# Antibody Fv mutations against a bacterial DUF6894 protein

The target was a bacterial DUF6894 domain-containing protein.

Target sequence: MPIFFIHSRRGGEIVRDVEGQELPGLEAAQAAATATVRELLADEIKHAKGPTLEAMIIADENGKELMTVRAKDILPEPLK

Starting Fv, numbered sequentially along each chain: VH: DVQLKQSGPGLVQPSQSLSITCTVSGFSLTTYGVHWVRQSPGKGLEWLGVIRGSGKTKYNAAFISRLTISKDNSKSQVFFKMNSLQANDTGIYYCGRRHAIRSFAYWGQGTSVTVSS VL: DIQMTQTTSSLSASLGDRVTISCRASQDIDKYVNWYQQKPDGTVKLLIYYTSILLSGVPSRFSGSGSGTDYSLTISNLEQEDIATYFCQQFESPPLTFGGGTKLEIK

Predicted complex (target, then binder):
Amino acid sequence: MPIFFIHSRRGGEIVRDVEGQELPGLEAAQAAATATVRELLADEIKHAKGPTLEAMIIADENGKELMTVRAKDILPEPLK
Amino acid sequence: DVQLKQSGPGLVQPSQSLSITCTVSGFSLTTYGVHWVRQSPGKGLEWLGVIRGSGKTKYNAAFISRLTISKDNSKSQVFFKMNSLQANDTGIYYCGRRHAIRSFAYWGQGTSVTVSS
Amino acid sequence: DIQMTQTTSSLSASLGDRVTISCRASQDIDKYVNWYQQKPDGTVKLLIYYTSILLSGVPSRFSGSGSGTDYSLTISNLEQEDIATYFCQQFESPPLTFGGGTKLEIK
């Protein structure tokens, strides 16, 4: 089962996922990244401090970027 | 909401086995790994191991010879078994789930384990 | 393995004080540091991830800073509920490792 690395971008900075997740394919990795964006944005709505989540970046074990899940594409229009 | 709930406290005699069940809700065990961490008076917090979404495990080398982590995805349960307990294994044992940013945002309530001498 | 050291094992302070808890890594960990609070009843919460990002629901009197090998957690205007043990944890490289903890008491 392939390993996907789901990194986050905040304030222009990448926080790397060094452990990765074993998932059956890119669609599962996209679903995991989307769920994570929702979790982090829910935290940030209640928050105040720190740079805003911009995106999750899905990479393979060789570091090849496969897909980007942008936070603004997950937010409802009124919250953008 | 993400929750992890652990089986109750344990009293274990020396050289016997410890078994803890971590029941999760609010997420799928096929998507997220579950980690185990313990706190002991002499060593503080120690990472023990992880069972990943795939079922693949990784263990802290100090525990690999006596630690087994397994799961039942359909019951949302993760099973922790550690053999050959000694007095210095006394402590609080936690299951936890990582956020994608490699933080343990979600912790079980802990299982207090006493190994009687 | 990366060792995380909290040289202060316990700390006493008064209500309203500003408290700083230090953590040092055995090598550069590039801000890959989290801070956890363990209450006296054993419950553990993540407070801060990636050096300085505060989780929702964590009071704004908590803050984190640092770079390289040196990191800190600061609590301003100390309150009674802040009685706890505080742990740093690195996530730059497996295995994940924790500091020894700093127990905070209010006198």
């Amino acid at each position: 089962m392939p390993i996907f690395f789901i990194h986050s971008r905040r304030g222009g900075e990448i926080v790397r996922d060094v452990e990765g997740q074993e998932l059956p394919g890119l669609e599962a990795a996209q679903a995991a990244a989307t769920a994570t964006v929702r979790e982090l944005l829910a935290d940030e709505i209640k928050h105040a401090k720190g740079p805003t989540l911009e995106a999750m970046i899905i990479a393979d074990e060789n570091g090849k970027e496969l897909m980007t899940v942008r936070a603004k594409d997950i937010l409802p229009e009124p919250l953008k | 909401d993400v929750q992890l709930k652990q089986s109750g406290p344990g009293l274990v005699q020396p050289s016997q086995s410890l078994s803890i069940t971590c029941t999760v809700s609010g997420f799928s065990l096929t998507t997220y790994g579950v980690h185990w961490v313990r706190q002991s008076p002499g060593k503080g917090l120690e990472w023990l191991g992880v069972i990943r979404g795939s079922g693949k495990t990784k263990y802290n080398a100090a525990f690999i010879s006596r630690l087994t982590i397994s799961k039942d995805n359909s019951k949302s349960q993760v099973f922790f078994k550690m053999n050959s307990l000694q007095a210095n294994d006394t402590g609080i044992y936690y299951c936890g789930r990582r956020h994608a940013i490699r933080s343990f945002a979600y912790w079980g309530q802990g299982t207090s384990v006493t190994v009687s001498s | 393995d990366i060792q995380m050291t909290q040289t202060t094992s316990s700390l006493s302070a008064s209500l309203g004080d500003r408290v700083t808890i230090s953590c040092r890594a055995s090598q550069d960990i590039d801000k890959y540091v989290n801070w956890y609070q363990q209450k006296p009843d054993g419950t553990v919460k993540l407070l801060i991830y990636y050096t300085s990002i505060l989780l929702s629901g964590v009071p704004s009197r908590f803050s984190g800073s640092g770079s390289g090998t040196d990191y800190s957690l600061t609590i301003s205007n100390l309150e009674q509920e802040d009685i706890a043990t505080y742990f740093c944890q690195q996530f730059e490289s497996p295995p994940l490792t924790f500091g020894g903890g700093t127990k905070l008491e209010i006198k």

All structures and binding effects here were computed, not measured, and may be mistaken.

## Trial 1: VH S103Y

VH Ser103, in CDR-H3, had no stable contact with the target. With tyrosine there, the Fv was more likely to bind, by the model, and S103Y entered the running best. The ring only grazed target Val18 and Glu19. VH His99 gained a hydrogen bond to target Glu39, while VH Lys56 and Arg98 lost salt bridges to target Glu22 and Glu19, respectively. These mixed changes did not clearly explain the gain.

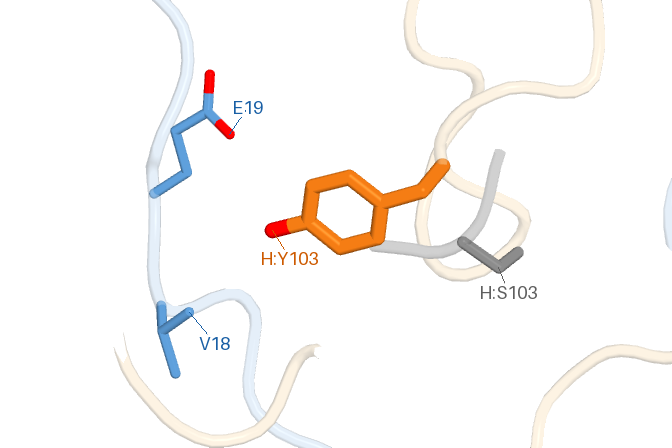
VH S103Y near target Val18 and Glu19, with the old side chain gray, the new one orange and the target's residues blue. In every panel, a dashed line is a polar contact in that particular model; the text goes by what most predictions agree on, which may be fewer bonds.

## Trial 2: VL L55H

The backbone of VL Leu55, in CDR-L2, was hydrogen-bonded to target His47. Histidine was predicted to destabilize the complex. It lost that bond and only brushed target Asp43 and His47. Because the bond came from the backbone, the new side chain may have acted by shifting the loop.

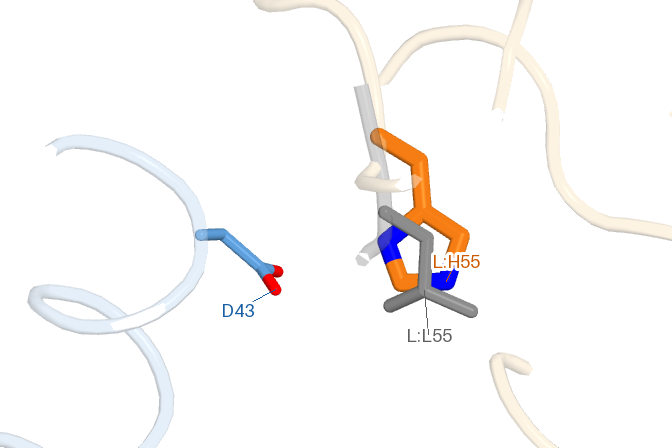
VL L55H with target Asp43.

## Trial 3: VL Y32S

VL Tyr32, in CDR-L1, lay against target Val15 and Arg16 and hydrogen-bonded to the Arg16 backbone. Serine brought a predicted loss. It made no lasting contact, and the salt bridge from VL Glu92 to target Arg16 also disappeared. Serine kept a hydroxyl but probably lacked the ring's reach and packing surface.

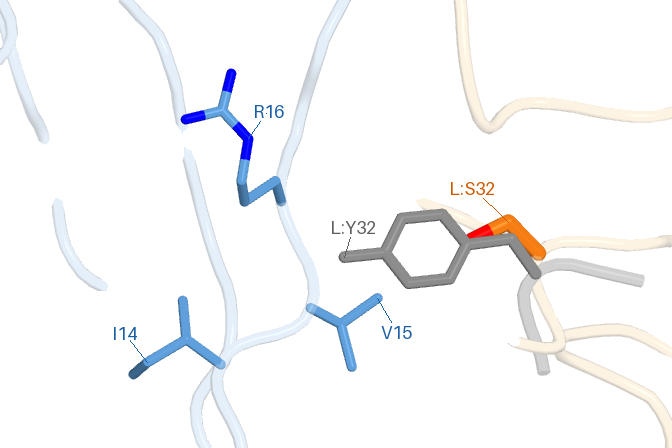
VL Y32S with target Ile14, Val15 and Arg16.

## Trial 4: VL Y49N

The framework residue VL Tyr49 rested on target Leu40 and Asp43, in a helix, and hydrogen-bonded to Asp43. The asparagine variant was less likely to bind, by the model. Asn49 had no steady hold on the target, and VH Arg102 lost its salt bridge to target Glu39. The small amide was apparently too short to reach the helix.

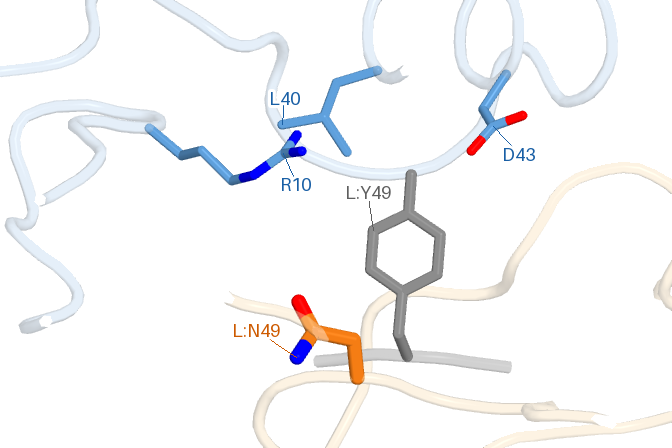
VL Y49N with target Arg10, Leu40 and Asp43.

## Trial 5: VL Y49W

Tryptophan next replaced the same tyrosine, the partner of target Leu40 and Asp43. Predicted binding was about unchanged, and Tyr49 stayed. Trp49 still packed against Leu40 but gave up the bond to Asp43, while VH Ala100 gained contact with target Thr36. A large aromatic surface therefore seemed to matter more here than the hydrogen bond.

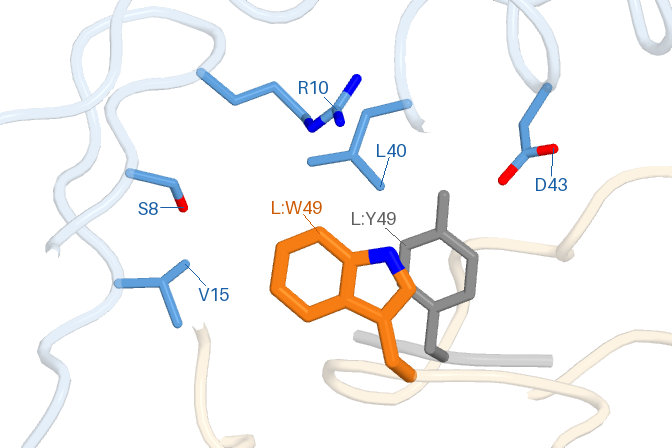
VL Y49W with target Ser8, Arg10, Val15, Leu40 and Asp43.

## Trial 6: VH R98L

VH Arg98, in CDR-H3, formed a salt bridge with target Asp17. The change to leucine was a predicted loss. Leu98 merely skimmed target Glu19, and VH Arg102 lost its contacts with target Glu39, Leu40 and Asp43. This acidic loop of the target probably suited a long, positive side chain, whose removal also seemed to unsettle the rest of CDR-H3.

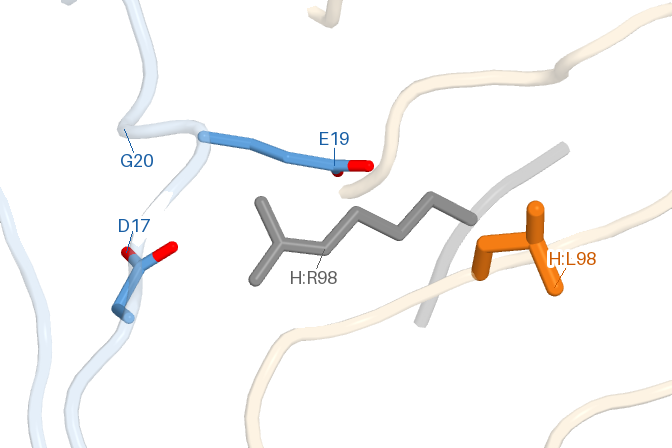
VH R98L with target Asp17, Glu19 and Gly20.

## Trial 7: VH R98H and VL Y50V

Two mutations replaced VH Arg98, paired with target Asp17, and VL Tyr50, which lay on target Val15 from CDR-L2. Together they were predicted to destabilize the complex. Val50 kept the Val15 contact, but His98, shorter than arginine and mostly neutral, only grazed target Gln21. The missing salt bridge was a plausible cause, as in trial 6, although neither mutation was tested alone.

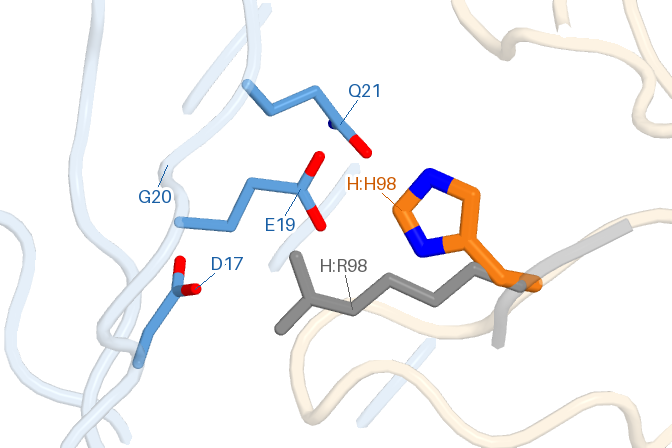
VH R98H with target Asp17, Glu19, Gly20 and Gln21.

## Trial 8: VH T31R and VH G53S

VH Thr31, in CDR-H1, lightly touched target Gln21, Glu22 and Leu23, and VH Gly53, in CDR-H2, was as loosely placed by target Met1 and Glu22. Arginine and serine at these sites gave a predicted gain, and both joined the running best.

Arg31 packed against target Leu23 and Pro24 and made a backbone hydrogen bond to Gln21. Ser53 settled against target Met1 and Glu22 and hydrogen-bonded to the Glu22 backbone. VH Tyr103 also gained a hydrogen bond to target Glu19. A closer fit along this loop probably helped, but the credit could not be divided between the mutations.

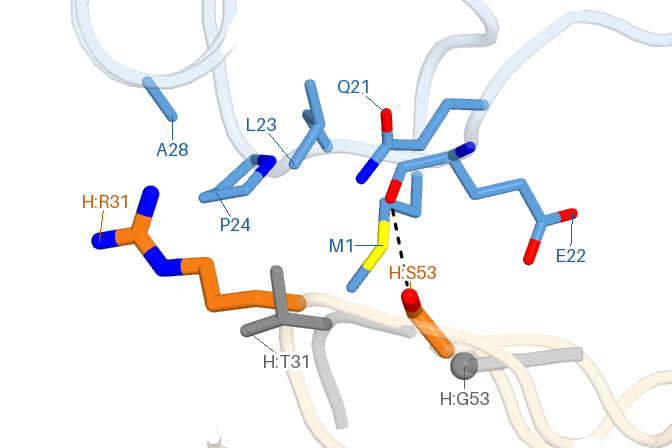
VH T31R and G53S with target Met1, Gln21, Glu22, Leu23, Pro24 and Ala28.

## Trial 9: VL I53K

VL Ile53, in CDR-L2, made only glancing contact with target Arg10, Asp43 and Glu44. Lysine left the Fv less likely to bind, by the model. It lay against Arg10 instead of pairing with either acid, and VL Tyr49 and Tyr50 lost packing on target Asp43 and Arg10, respectively. Repulsion between the positive charges was the likely reason.

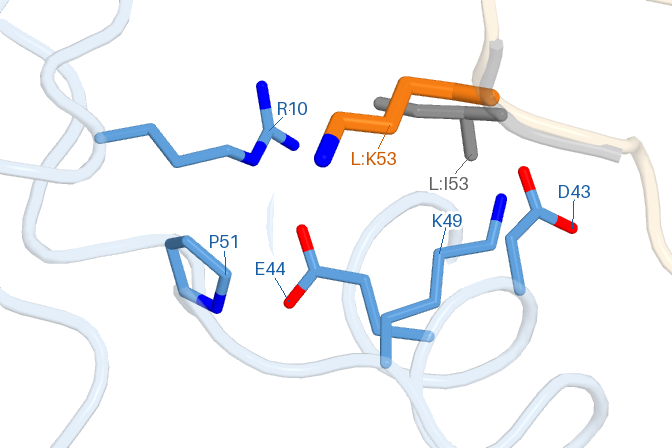
VL I53K with target Arg10, Asp43, Glu44, Lys49 and Pro51.

## Trial 10: VH R31D and VL Y50E

Acidic residues replaced VH Arg31, which engaged target Gln21, Leu23 and Pro24, and VL Tyr50, which covered target Arg10 and Val15. The predicted loss was large. Glu50 formed a salt bridge with Arg10 and still touched Val15, but Asp31 barely reached Gln21, and VH Tyr103 lost its bond to target Glu19. Lost packing and added negative charge against a largely acidic surface may both have contributed, though the two mutations were not separated.

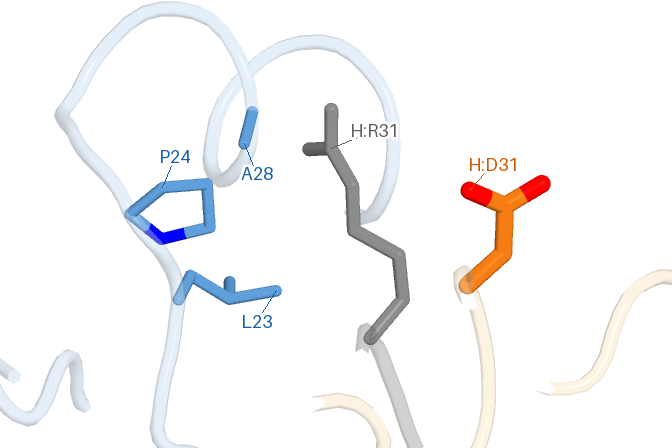
VH R31D with target Leu23, Pro24 and Ala28.

## Trial 11: VH Y32L and VL L54I

VH Tyr32 rested against target Gln21, and VL Leu54 against target His47. Changing them to leucine and isoleucine made little predicted difference, and neither was kept. Leu32 scarcely touched Gln21, while Ile54 retained the packing and added a backbone hydrogen bond to His47. VH Arg31 and VL Leu55 lost their backbone bonds to the target, so the changes may have offset one another.

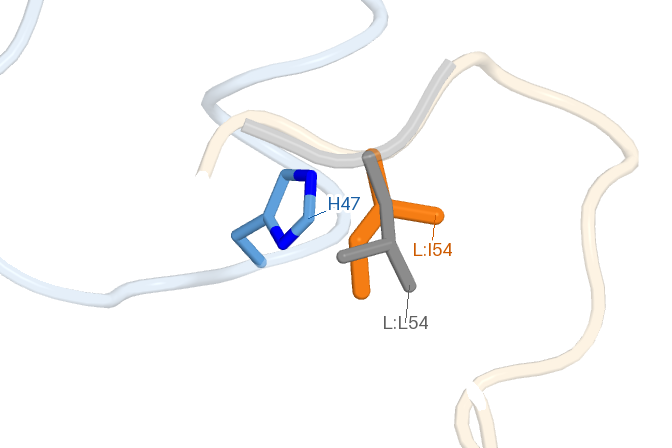
VL L54I with target His47.

## Trial 12: VL P94V

VL Pro94, in CDR-L3, just brushed target Val18. The valine variant was about as likely to bind, by the model, and proline remained. Val94 made the same faint contact, suggesting that either small nonpolar residue suited this position.

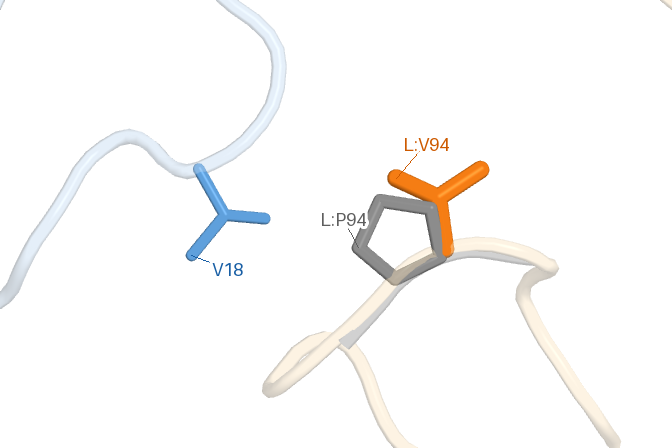
VL P94V with target Val18.

## Trial 13: VH Y103L

In the running best, VH Tyr103 hydrogen-bonded to target Glu19. Leucine was predicted to destabilize the complex severely. It made no stable contact, and VL Tyr49 also let go of target Asp43. Leucine had no group to donate a hydrogen bond to the carboxylate, which probably explained part of the loss.

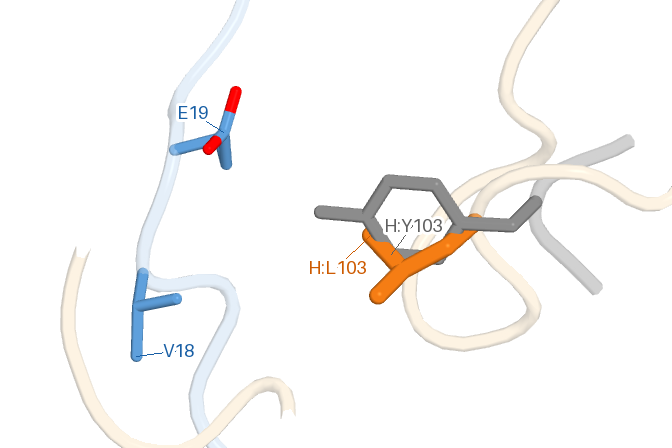
VH Y103L with target Val18 and Glu19.

## Trial 14: VL Y32I

Isoleucine replaced VL Tyr32, which still covered target Val15 and Arg16 and bonded to the Arg16 backbone. A large predicted loss followed. The variant could not be placed reliably on the target, so its contacts were unknown. Taken with trial 3, this suggested that neither a small hydroxyl nor hydrophobic bulk could stand in for tyrosine.

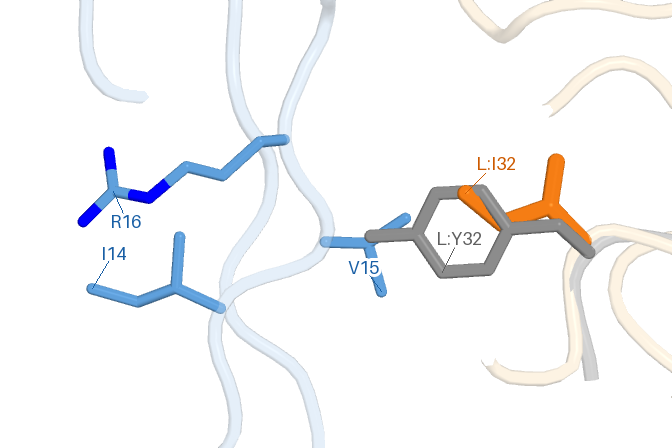
VL Y32I with target Ile14, Val15 and Arg16.

## Trial 15: VH G33S

VH Gly33, in CDR-H1, had no persistent contact with the target. Serine was predicted to stabilize the complex and was added to the running best. It only grazed target Glu19, so contacts did not account for the gain. Replacing a flexible glycine may have steadied the loop.

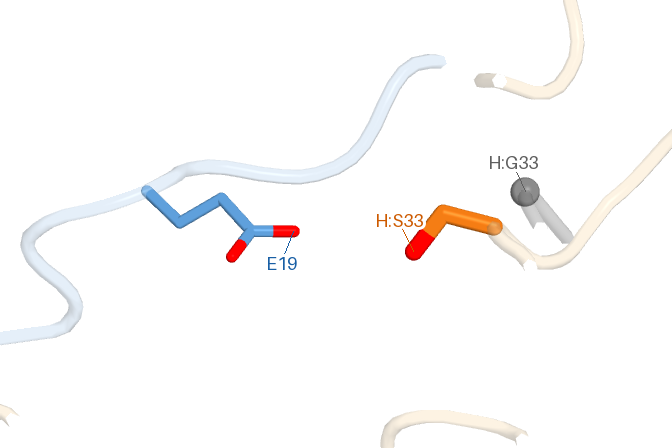
VH G33S with target Glu19.

## Trial 16: VL Y49I

VL Tyr49, still packed on target Leu40 and Asp43 and hydrogen-bonded to the latter, was changed to isoleucine. By the model, this Fv was far less likely to bind. Ile49 made no steady contact, VH Arg102 loosened its hold on target Glu39, and VH Tyr103 lost its bond to target Glu19. Alongside the asparagine and tryptophan results, this pointed to a need for aromatic size and shape beyond simple hydrophobicity.

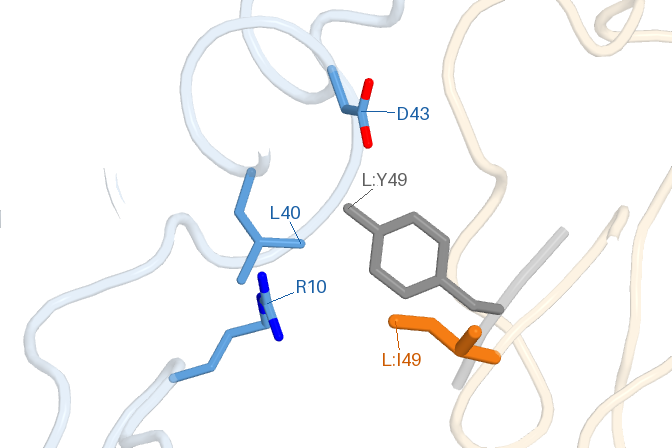
VL Y49I with target Arg10, Leu40 and Asp43.

## Trial 17: VH S54R

VH Ser54, in CDR-H2, lay against target Met1 and hydrogen-bonded to target Glu22 through both backbone and side chain. Arginine produced a large predicted loss. It kept the backbone bond and formed a salt bridge with Glu22, but VH Arg52 lost its packing on that residue and VH Ser53 its bond to the Glu22 backbone. The bulky side chain probably displaced its neighbors, at a cost the salt bridge did not repay.

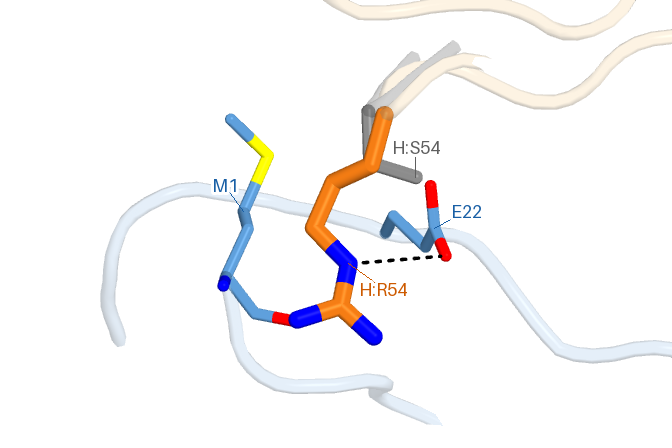
VH S54R with target Met1 and Glu22.

## Trial 18: VH Y103F

Phenylalanine kept the ring of VH Tyr103 but removed the hydroxyl that bonded to target Glu19. This was predicted to destabilize the complex strongly. Phe103 had no lasting contact, and VH His35 also lost its hydrogen bond to Glu19. Given the serine and leucine results, the position appeared to need a hydroxyl held at tyrosine's length.

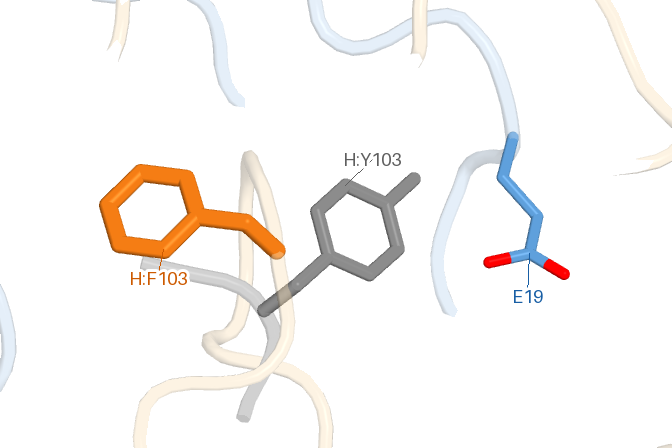
VH Y103F with target Glu19.

## Final design

The best design came from trial 15 and carried VH T31R, G33S, G53S and S103Y, with VL unchanged. It was far more likely to bind than the starting Fv, by the model, and its interface was predicted with confidence.

Final sequence: VH: DVQLKQSGPGLVQPSQSLSITCTVSGFSLTRYSVHWVRQSPGKGLEWLGVIRSSGKTKYNAAFISRLTISKDNSKSQVFFKMNSLQANDTGIYYCGRRHAIRYFAYWGQGTSVTVSS VL: DIQMTQTTSSLSASLGDRVTISCRASQDIDKYVNWYQQKPDGTVKLLIYYTSILLSGVPSRFSGSGSGTDYSLTISNLEQEDIATYFCQQFESPPLTFGGGTKLEIK

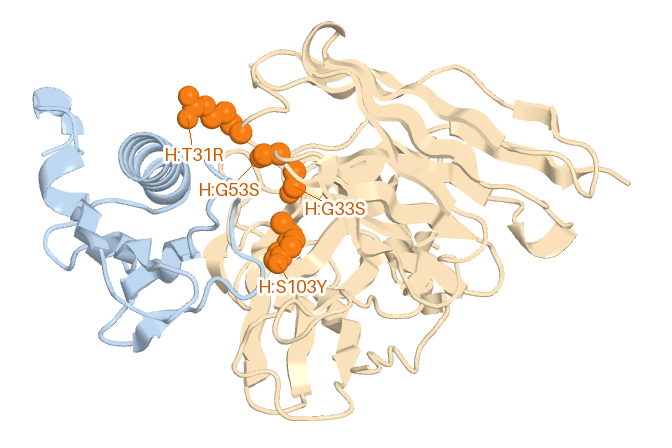
The whole final complex, with the target pale blue, the binder pale orange and the side chains that differ from the start as orange spheres.

## What the target wants from a binder

Along the target's acidic loop, the predictions favored arginine at VH 98 for Asp17 and tyrosine at VH 103 for Glu19. They also favored serine at VH 33 and a compact serine at VH 54, beside target Met1 and Glu22. VH Arg31 and Ser53, supported as a pair, extended the fit from target Gln21 to Pro24.

On VL, the predictions favored tyrosine at 32, against target Val15 and Arg16, and a large aromatic residue at 49, against target Leu40. VH Arg102 bridged target Glu39 and Asp43, and VL Glu92 paired with target Arg16, although neither was mutated.

Changes to avoid, by the model, were shrinking those VL rings, removing the VH Tyr103 hydroxyl or the VH Arg98 charge, and placing histidine at VL 55 or lysine at VL 53, next to target Arg10. New salt bridges did not ensure a predicted gain: both arginine at VH 54 and the acidic pair at VH 31 and VL 50 made one while other contacts gave way.